# Editing a minibinder against a Streptomyces DUF3224 protein

The binder covers two exposed strand edges and neighboring loops of a DUF3224 domain-containing protein from an unclassified Streptomyces. Its first strand pairs with the target's C-terminal strand, and its fifth with the target's N-terminal strand. All structures here are predicted, and every outcome is calculated from them rather than measured.

Target: MVGETGGTCTTTRVALGGAEECVVTYTLPGGQLTVQGMVFGHLNEGPPPSFDNAITGGTGEFDRARGSVHAETTGRGERCFTIDLYR

Starting binder: MRIRKVRKYDYDPDDDIYVPINALEMSWDIVLRSKDGKIELDFYLKGTTLEGIKEALRIKKKLIKLAKELDYDITITETFIVRFEFEEQ

Computed backbone of the complex, before any changes:
Amino acid sequence: MVGETGGTCTTTRVALGGAEECVVTYTLPGGQLTVQGMVFGHLNEGPPPSFDNAITGGTGEFDRARGSVHAETTGRGERCFTIDLYR
Amino acid sequence: MRIRKVRKYDYDPDDDIYVPINALEMSWDIVLRSKDGKIELDFYLKGTTLEGIKEALRIKKKLIKLAKELDYDITITETFIVRFEFEEQ
């Protein structure tokens, strides 16, 4: 299955590995999901950092969705996103 | 309900840059400001190919370094569009 994300992240602190606020929309078959939260350590050397962000809502089949998105670097130049949602 | 997706990166070890392979477009608005408020530098970077995004990320790293060297404040706003394949679990 294929989806698309569009989002914006704004770095509010460059010290201590950096801090950014992200707002991301997932476009999926059946509707959209909105995701928001902070990511820390994105300016450190090495692979992108792990984070947990909140699912703040949805449309269509995902109306009133809540949950979380976890991102983790799994090695070999890969990053796994786990999206857990419920209503 | 659980959805799983994997994002792959092209890694450049010389510059320590991780470039998302499936990004359709990435752009950055980067502003450096002197602490006394007399100087503002504005940079707009946009990439629509893997190579363009990689070069933009390299430039971004250099601008962060420049801000540190000048003791300027820096704000970075990154906008992206990424297509992905996923699995419902």
């Amino acid at each position: 299955m294929v989806g698309e994300t569009g989002g914006t992240c704004t770095t509010t602190r460059v010290a201590l590995g950096g801090a950014e606020e992200c707002v991301v929309t997932y476009t999926l078959p059946g509707g959209q999901l909105t995701v928001q939260g902070m990511v820390f350590g994105h300016l450190n050397e090495g692979p992108p950092p792990s984070f947990d962000n909140a699912i703040t809502g949805g449309t269509g089949e995902f109306d009133r969705a809540r949950g979380s998105v976890h991102a983790e670097t799994t090695g070999r130049g890969e990053r796994c996103f786990t999206i857990d949602l419920y209503r | 309900m659980r959805i799983r997706k994997v994002r792959k990166y092209d890694y450049d070890p010389d510059d320590d840059i991780y470039v998302p392979i499936n990004a359709l477009e990435m752009s950055w608005d980067i502003v450096l400001r002197s602490k006394d408020g007399k100087i503002e530098l504005d940079f707009y970077l946009k990439g629509t190919t893997l190579e363009g995004i990689k070069e933009a990320l390299r430039i971004k790293k250099k601008l962060i370094k420049l801000a540190k060297e000048l003791d300027y404040d820096i704000t970075i706003t990154e906008t992206f569009i990424v297509r992905f394949e996923f699995e419902e679990q």

Each mutant is made from and compared with the baseline, the best design so far. Edited residues always belong to the binder.

## Asp16→Asn and Glu85→Tyr

Problem: Asp16 touches target Glu45 and hydrogen-bonds to the Gly46 backbone, while Glu85 grazes target Met1 and Val2. What do these edits do?

Solution: Predicted affinity holds steady, so the baseline stays. Asn16 hydrogen-bonds to target Glu45 instead, and Tyr85 rests on target Val2, perhaps an even trade.

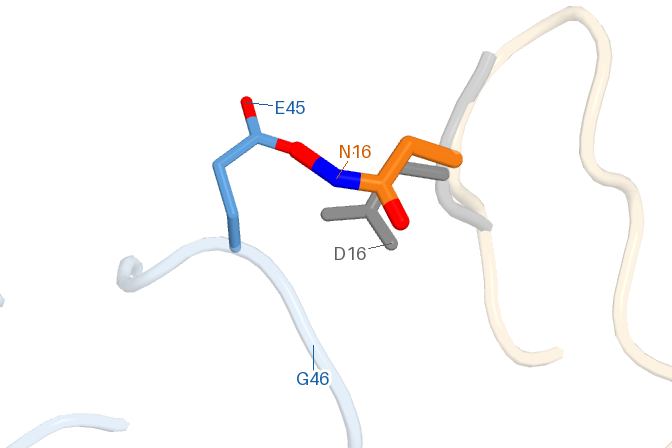
Asp16→Asn near target Glu45 and Gly46, with the old side chain gray, the new orange and target residues blue, as in all close-ups. Throughout, dashed lines are the polar contacts of just the one model drawn; the description keeps to bonds found in a majority of the models.

## Asp16→Gln and Phe84→Arg

Problem: Asp16 meets the same loop, while Phe84 lies against target Gly3, Glu4, Thr5, Tyr26 and Leu28, backbone-bonded to Gly3. How does this pair fare?

Solution: The modelled interface deteriorates, and both edits are dropped. Gln16 only brushes target Glu45, and Arg84 only Gly3. Both lose hydrogen bonds and packing, so either could be responsible.

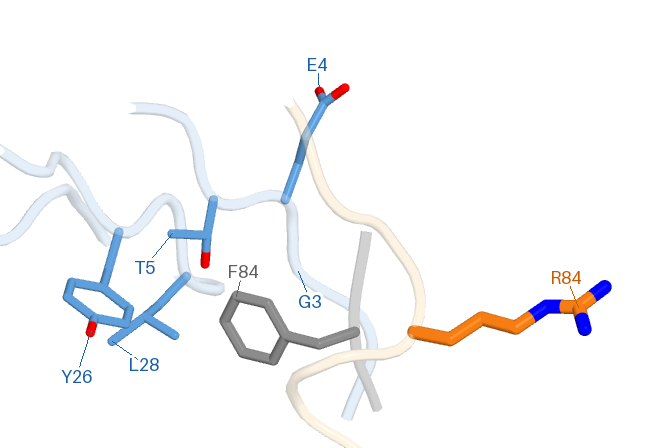
Phe84→Arg near target Gly3, Thr5, Tyr26 and Leu28.

## Lys5→Ile

Problem: Lys5, in the first strand, contacts target Tyr26 and Phe81 and pairs with the latter's backbone. What follows from isoleucine?

Solution: Predicted affinity rises, making this the baseline. Ile5 keeps the backbone bond and the Tyr26 contact, though not the packing against Phe81. An uncharged, strand-favoring side chain probably suits this aromatic patch better.

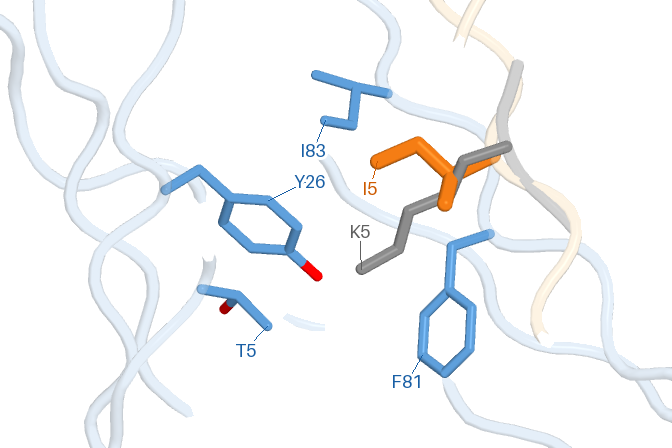
Lys5→Ile near target Tyr26 and Phe81.

## Phe84→Glu

Problem: Phe84, in the fifth strand, spans the target's Gly3 to Thr5, Tyr26 and Leu28. What happens with an acid here?

Solution: The calculation favors it, and Glu84 joins Ile5 in the baseline. It gives up target Tyr26 and Leu28 but keeps the Gly3 backbone bond and adds a hydrogen bond to Thr5. That polar fit, which arginine did not achieve, may outweigh the lost packing.

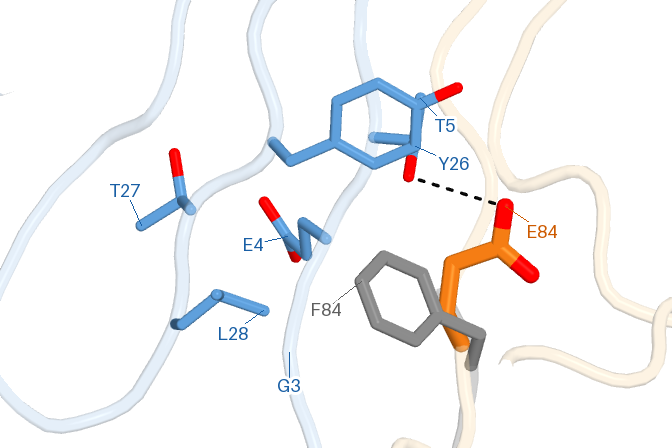
Phe84→Glu near target Gly3, Thr5, Tyr26 and Leu28.

## Leu32→Ile

Problem: Leu32, in the third strand, has no lasting target contact. Does its shape matter?

Solution: The modelled interface is about as good, and the baseline stands. Ile32 also stays clear of the target, which likely explains this.

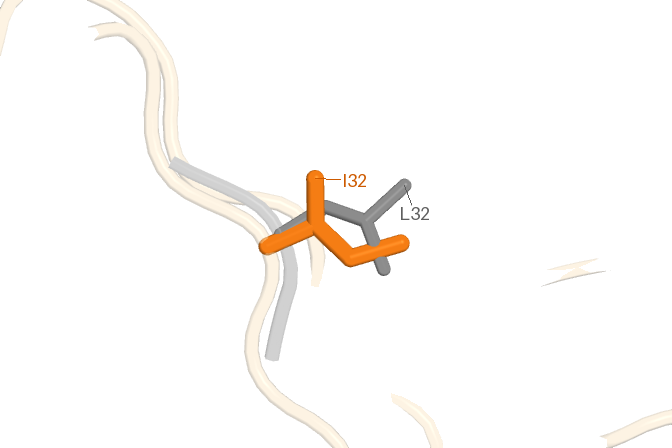
Leu32→Ile, with no target residue near enough to draw.

## Ile5→Phe and Glu85→Asp

Problem: Ile5 now touches both target Tyr26 and Phe81, while Glu85 skims target Met1. What comes of a ring and a shorter acid?

Solution: The modelled interface improves, and both edits enter the baseline. Phe5 keeps both aromatic neighbors, Asp85 grazes target Met1 and Val2, and binder Arg7 gains a hydrogen bond to target Thr5. Aromatic packing is a plausible cause, but this mutant cannot separate the edits.

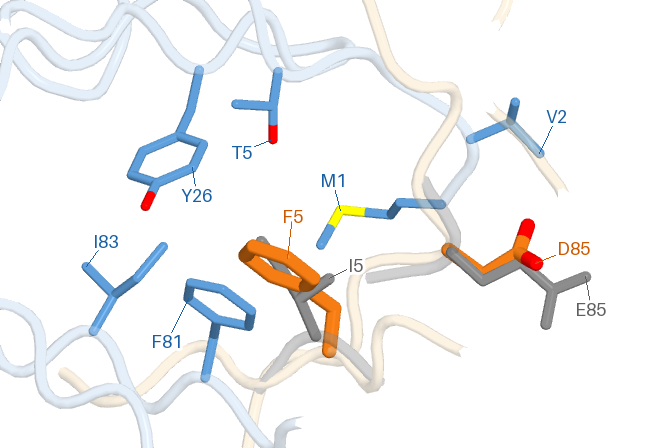
Ile5→Phe and Glu85→Asp near target Tyr26, Phe81, Met1 and Val2.

## Thr79→Val

Problem: Thr79 hydrogen-bonds to target Thr8. What if a methyl replaces its hydroxyl?

Solution: Predicted affinity is essentially unchanged, and threonine stays. Val79 hardly reaches target Gly7 and Thr8, suggesting the bond contributes little.

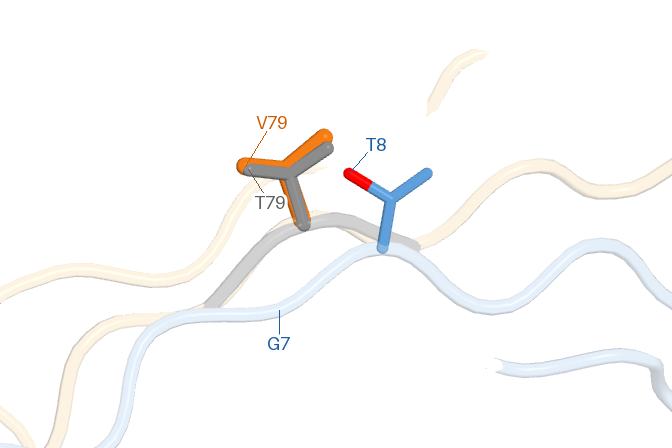
Thr79→Val near target Gly7 and Thr8.

## Thr79→Tyr

Problem: How does a large ring compare with Thr79 and its bond to target Thr8?

Solution: The calculation has no preference, so the baseline remains. Tyr79 leans on target Thr8 without the bond; the site seems to tolerate varied sizes.

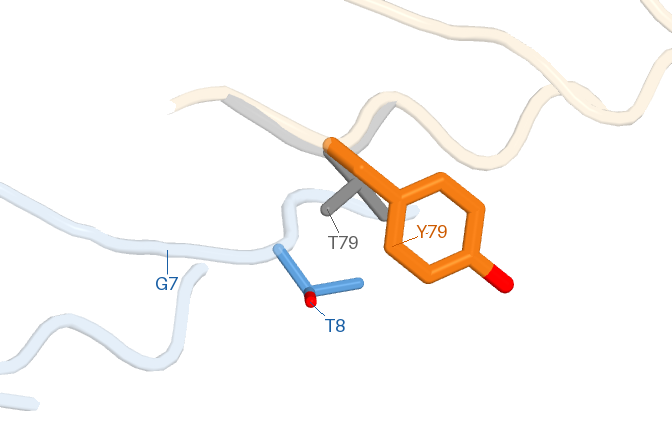
Thr79→Tyr near target Gly7 and Thr8.

## Asp85→Glu

Problem: Asp85 lightly touches target Met1 and Val2. What does restoring glutamate do?

Solution: Predicted affinity stays level, and Asp85 is retained. Glu85 just brushes target Met1. Since either acid serves, the earlier paired gain probably came from binder Phe5.

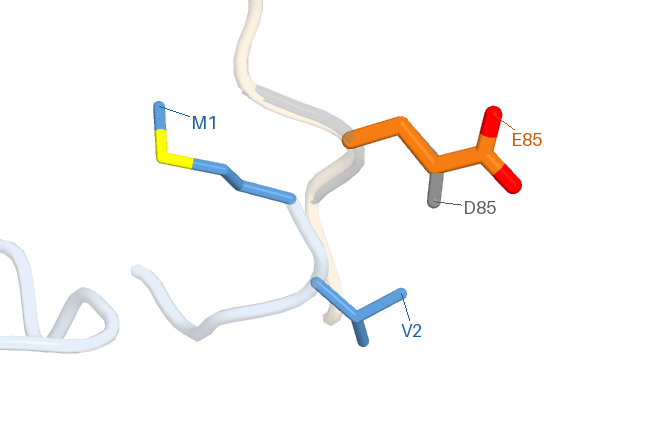
Asp85→Glu near target Met1 and Val2.

## Val82→Ala and Phe86→Arg

Problem: Val82 pairs with the backbone of target Thr5. Phe86 pairs with that of target Met1 and nestles against Met1, Gly3, Tyr26 and Leu28. What results?

Solution: Predicted affinity falls sharply, and the mutant is discarded. Ala82 keeps its backbone bond, but Arg86 loses its own and touches only target Val2. Binder Ile3 also loses target Leu28 and Ile83. Disrupted hydrophobic packing is the likely cause, though neither edit is tested alone.

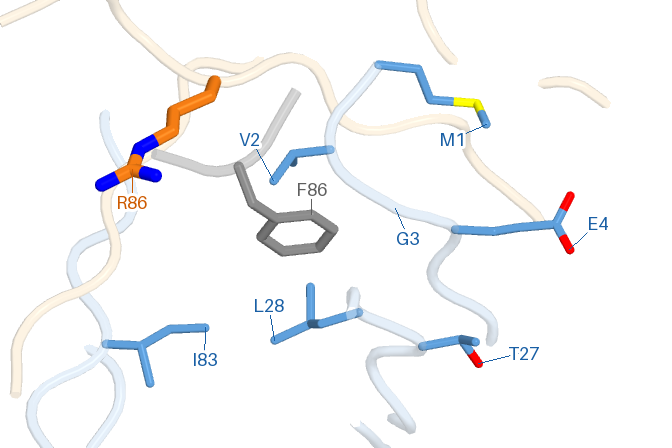
Phe86→Arg near target Met1, Val2, Gly3 and Leu28.

## Thr77→Lys

Problem: Thr77 hydrogen-bonds to target Thr10. How does a long, positive side chain compare?

Solution: The modelled interface neither improves nor deteriorates, leaving the baseline intact. Lys77 lies against target Thr8 instead, perhaps offsetting the lost bond.

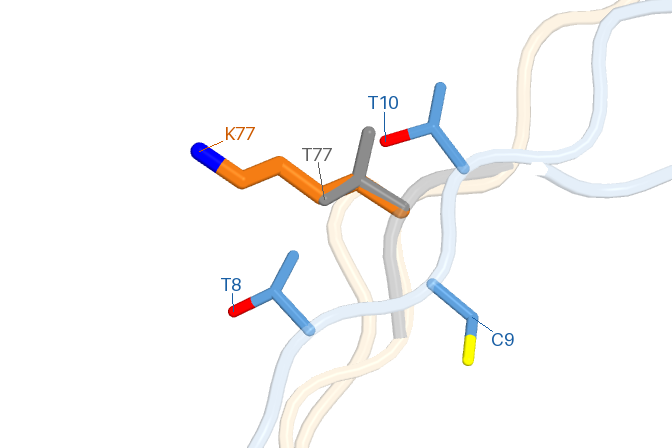
Thr77→Lys near target Thr8 and Thr10.

## Arg4→His and Lys60→Ile

Problem: Arg4 rests on target Thr82, and Lys60, in the helix, grazes target Leu43. What is the combined effect?

Solution: The calculation rates the designs alike, and neither edit is kept. His4 adds a hydrogen bond to target Thr82. Ile60 loses touch with Leu43, which binder Ile64 picks up. These shifts may be minor or may cancel.

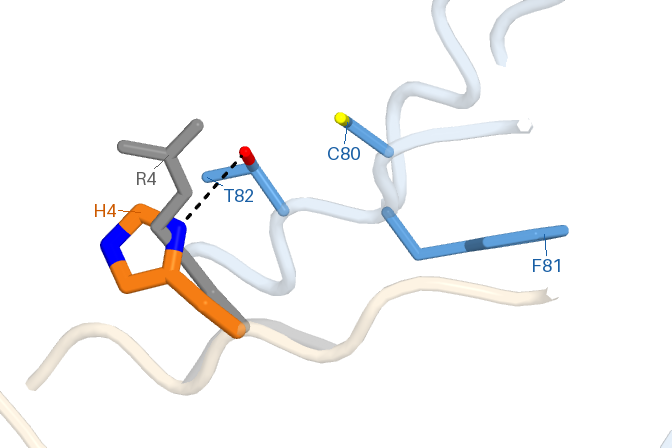
Arg4→His near target Cys80, Phe81 and Thr82.

## Arg4→Thr

Problem: Does the contact between Arg4 and target Thr82 depend on length or charge?

Solution: Predicted affinity is much the same, so arginine stays. Thr4 still touches target Thr82, apparently needing neither property.

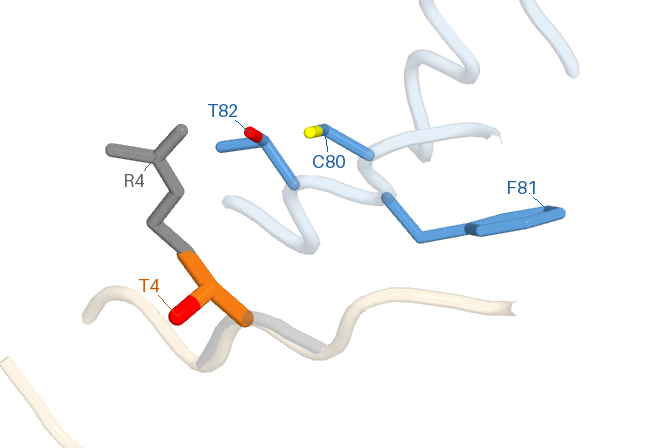
Arg4→Thr near target Cys80, Phe81 and Thr82.

## Arg4→Ser and Ile81→Leu

Problem: Arg4 contacts target Thr82, while Ile81 skims target Glu4, Thr5 and Gly6. How do these replacements fare?

Solution: The modelled interface is comparable, and the baseline holds. Ser4 merely grazes target Phe81, while Leu81 settles against target Glu4. Both side chains seem peripheral.

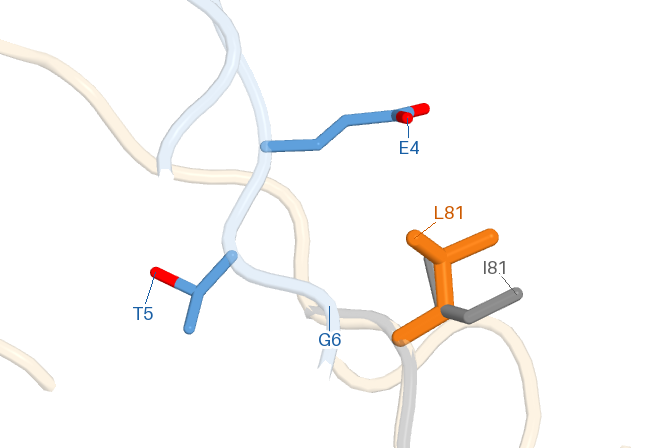
Ile81→Leu near target Glu4, Thr5 and Gly6.

## Glu78→Leu

Problem: Glu78 makes a backbone hydrogen bond with target Cys9. What does a hydrophobic side chain change?

Solution: Predicted affinity is about equal, and glutamate remains. Leu78 preserves the bond, presumably because it involves only main-chain atoms.

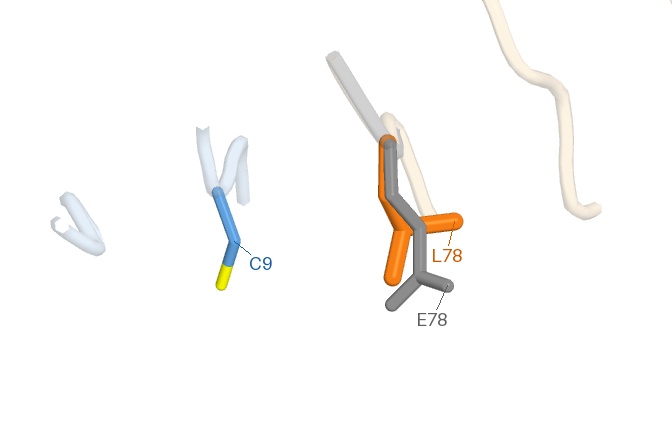
Glu78→Leu near target Cys9.

## Tyr9→Gln

Problem: Tyr9 touches target Pro48, Gly77, Glu78 and Arg79, hydrogen-bonding to Arg79 and the Gly77 backbone. What happens without the ring?

Solution: The mutant is neither favored nor disfavored, and tyrosine stays. Gln9 loses both bonds and touches only target Gly77 and Arg79. The contacts do not explain this tolerance.

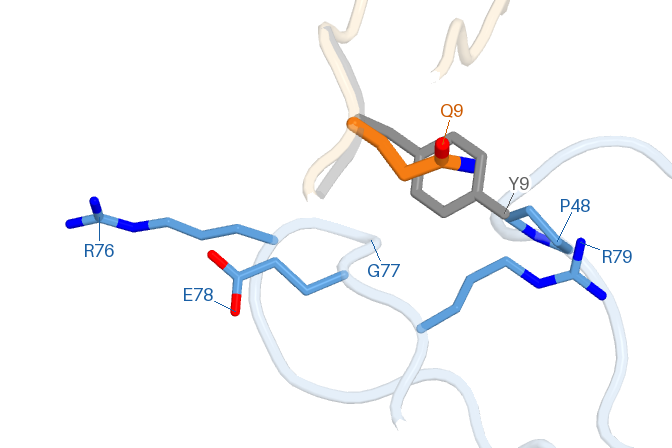
Tyr9→Gln near target Pro48, Gly77, Glu78 and Arg79.

## Ile76→Leu

Problem: Ile76 pairs with the backbone of target Thr11. Does moving its branch matter?

Solution: The modelled interface holds its level, and the baseline is unchanged. Leu76 keeps the bond and adds packing against target Thr11, apparently of little value.

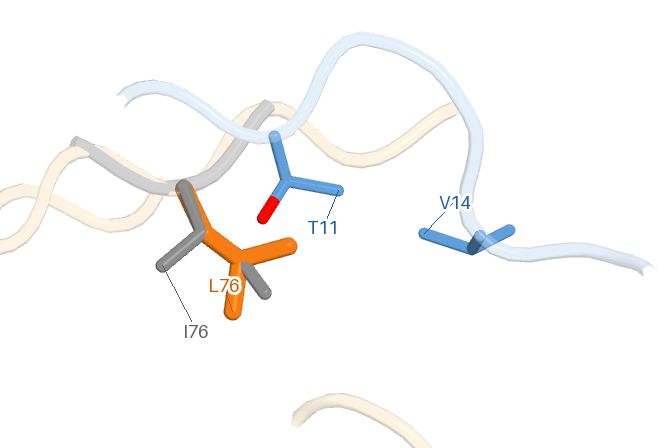
Ile76→Leu near target Thr11 and Val14.

## What the target wants

The best design carries Lys5→Phe, Phe84→Glu and Glu85→Asp. Its interface is confidently predicted, and the calculation favors it over the start by a wide margin.

Final binder: MRIRFVRKYDYDPDDDIYVPINALEMSWDIVLRSKDGKIELDFYLKGTTLEGIKEALRIKKKLIKLAKELDYDITITETFIVREDFEEQ

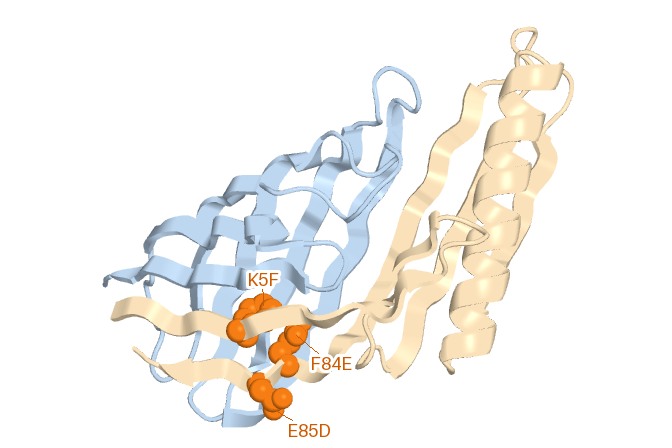
The final complex, with the target pale blue, the binder pale orange and side chains that differ from the start as orange spheres.

The predictions favor backbone pairing along both edges. Binder positions 1, 3, 5 and 7 pair with target Leu85, Ile83, Phe81 and Arg79, and the even positions from 76 to 86 pair with the target's N-terminal strand.

Among binder side chains, they favor a hydrophobic residue at 5, with phenylalanine the best tried, against target Tyr26 and Phe81. At 84 they favor glutamate, which hydrogen-bonds to target Thr5. Phe86 appears worth keeping against target Met1, Tyr26 and Leu28. Binder positions 4, 9, 32, 76 to 79 and 85 tolerate the replacements tried, and extra contacts there bring no clear predicted gain.

The combinations to avoid, by these predictions, are Gln16 with Arg84 and especially Ala82 with Arg86. In each, an arginine replaces a well-packed phenylalanine and a backbone bond to the target is lost, although the partner edit may share the blame.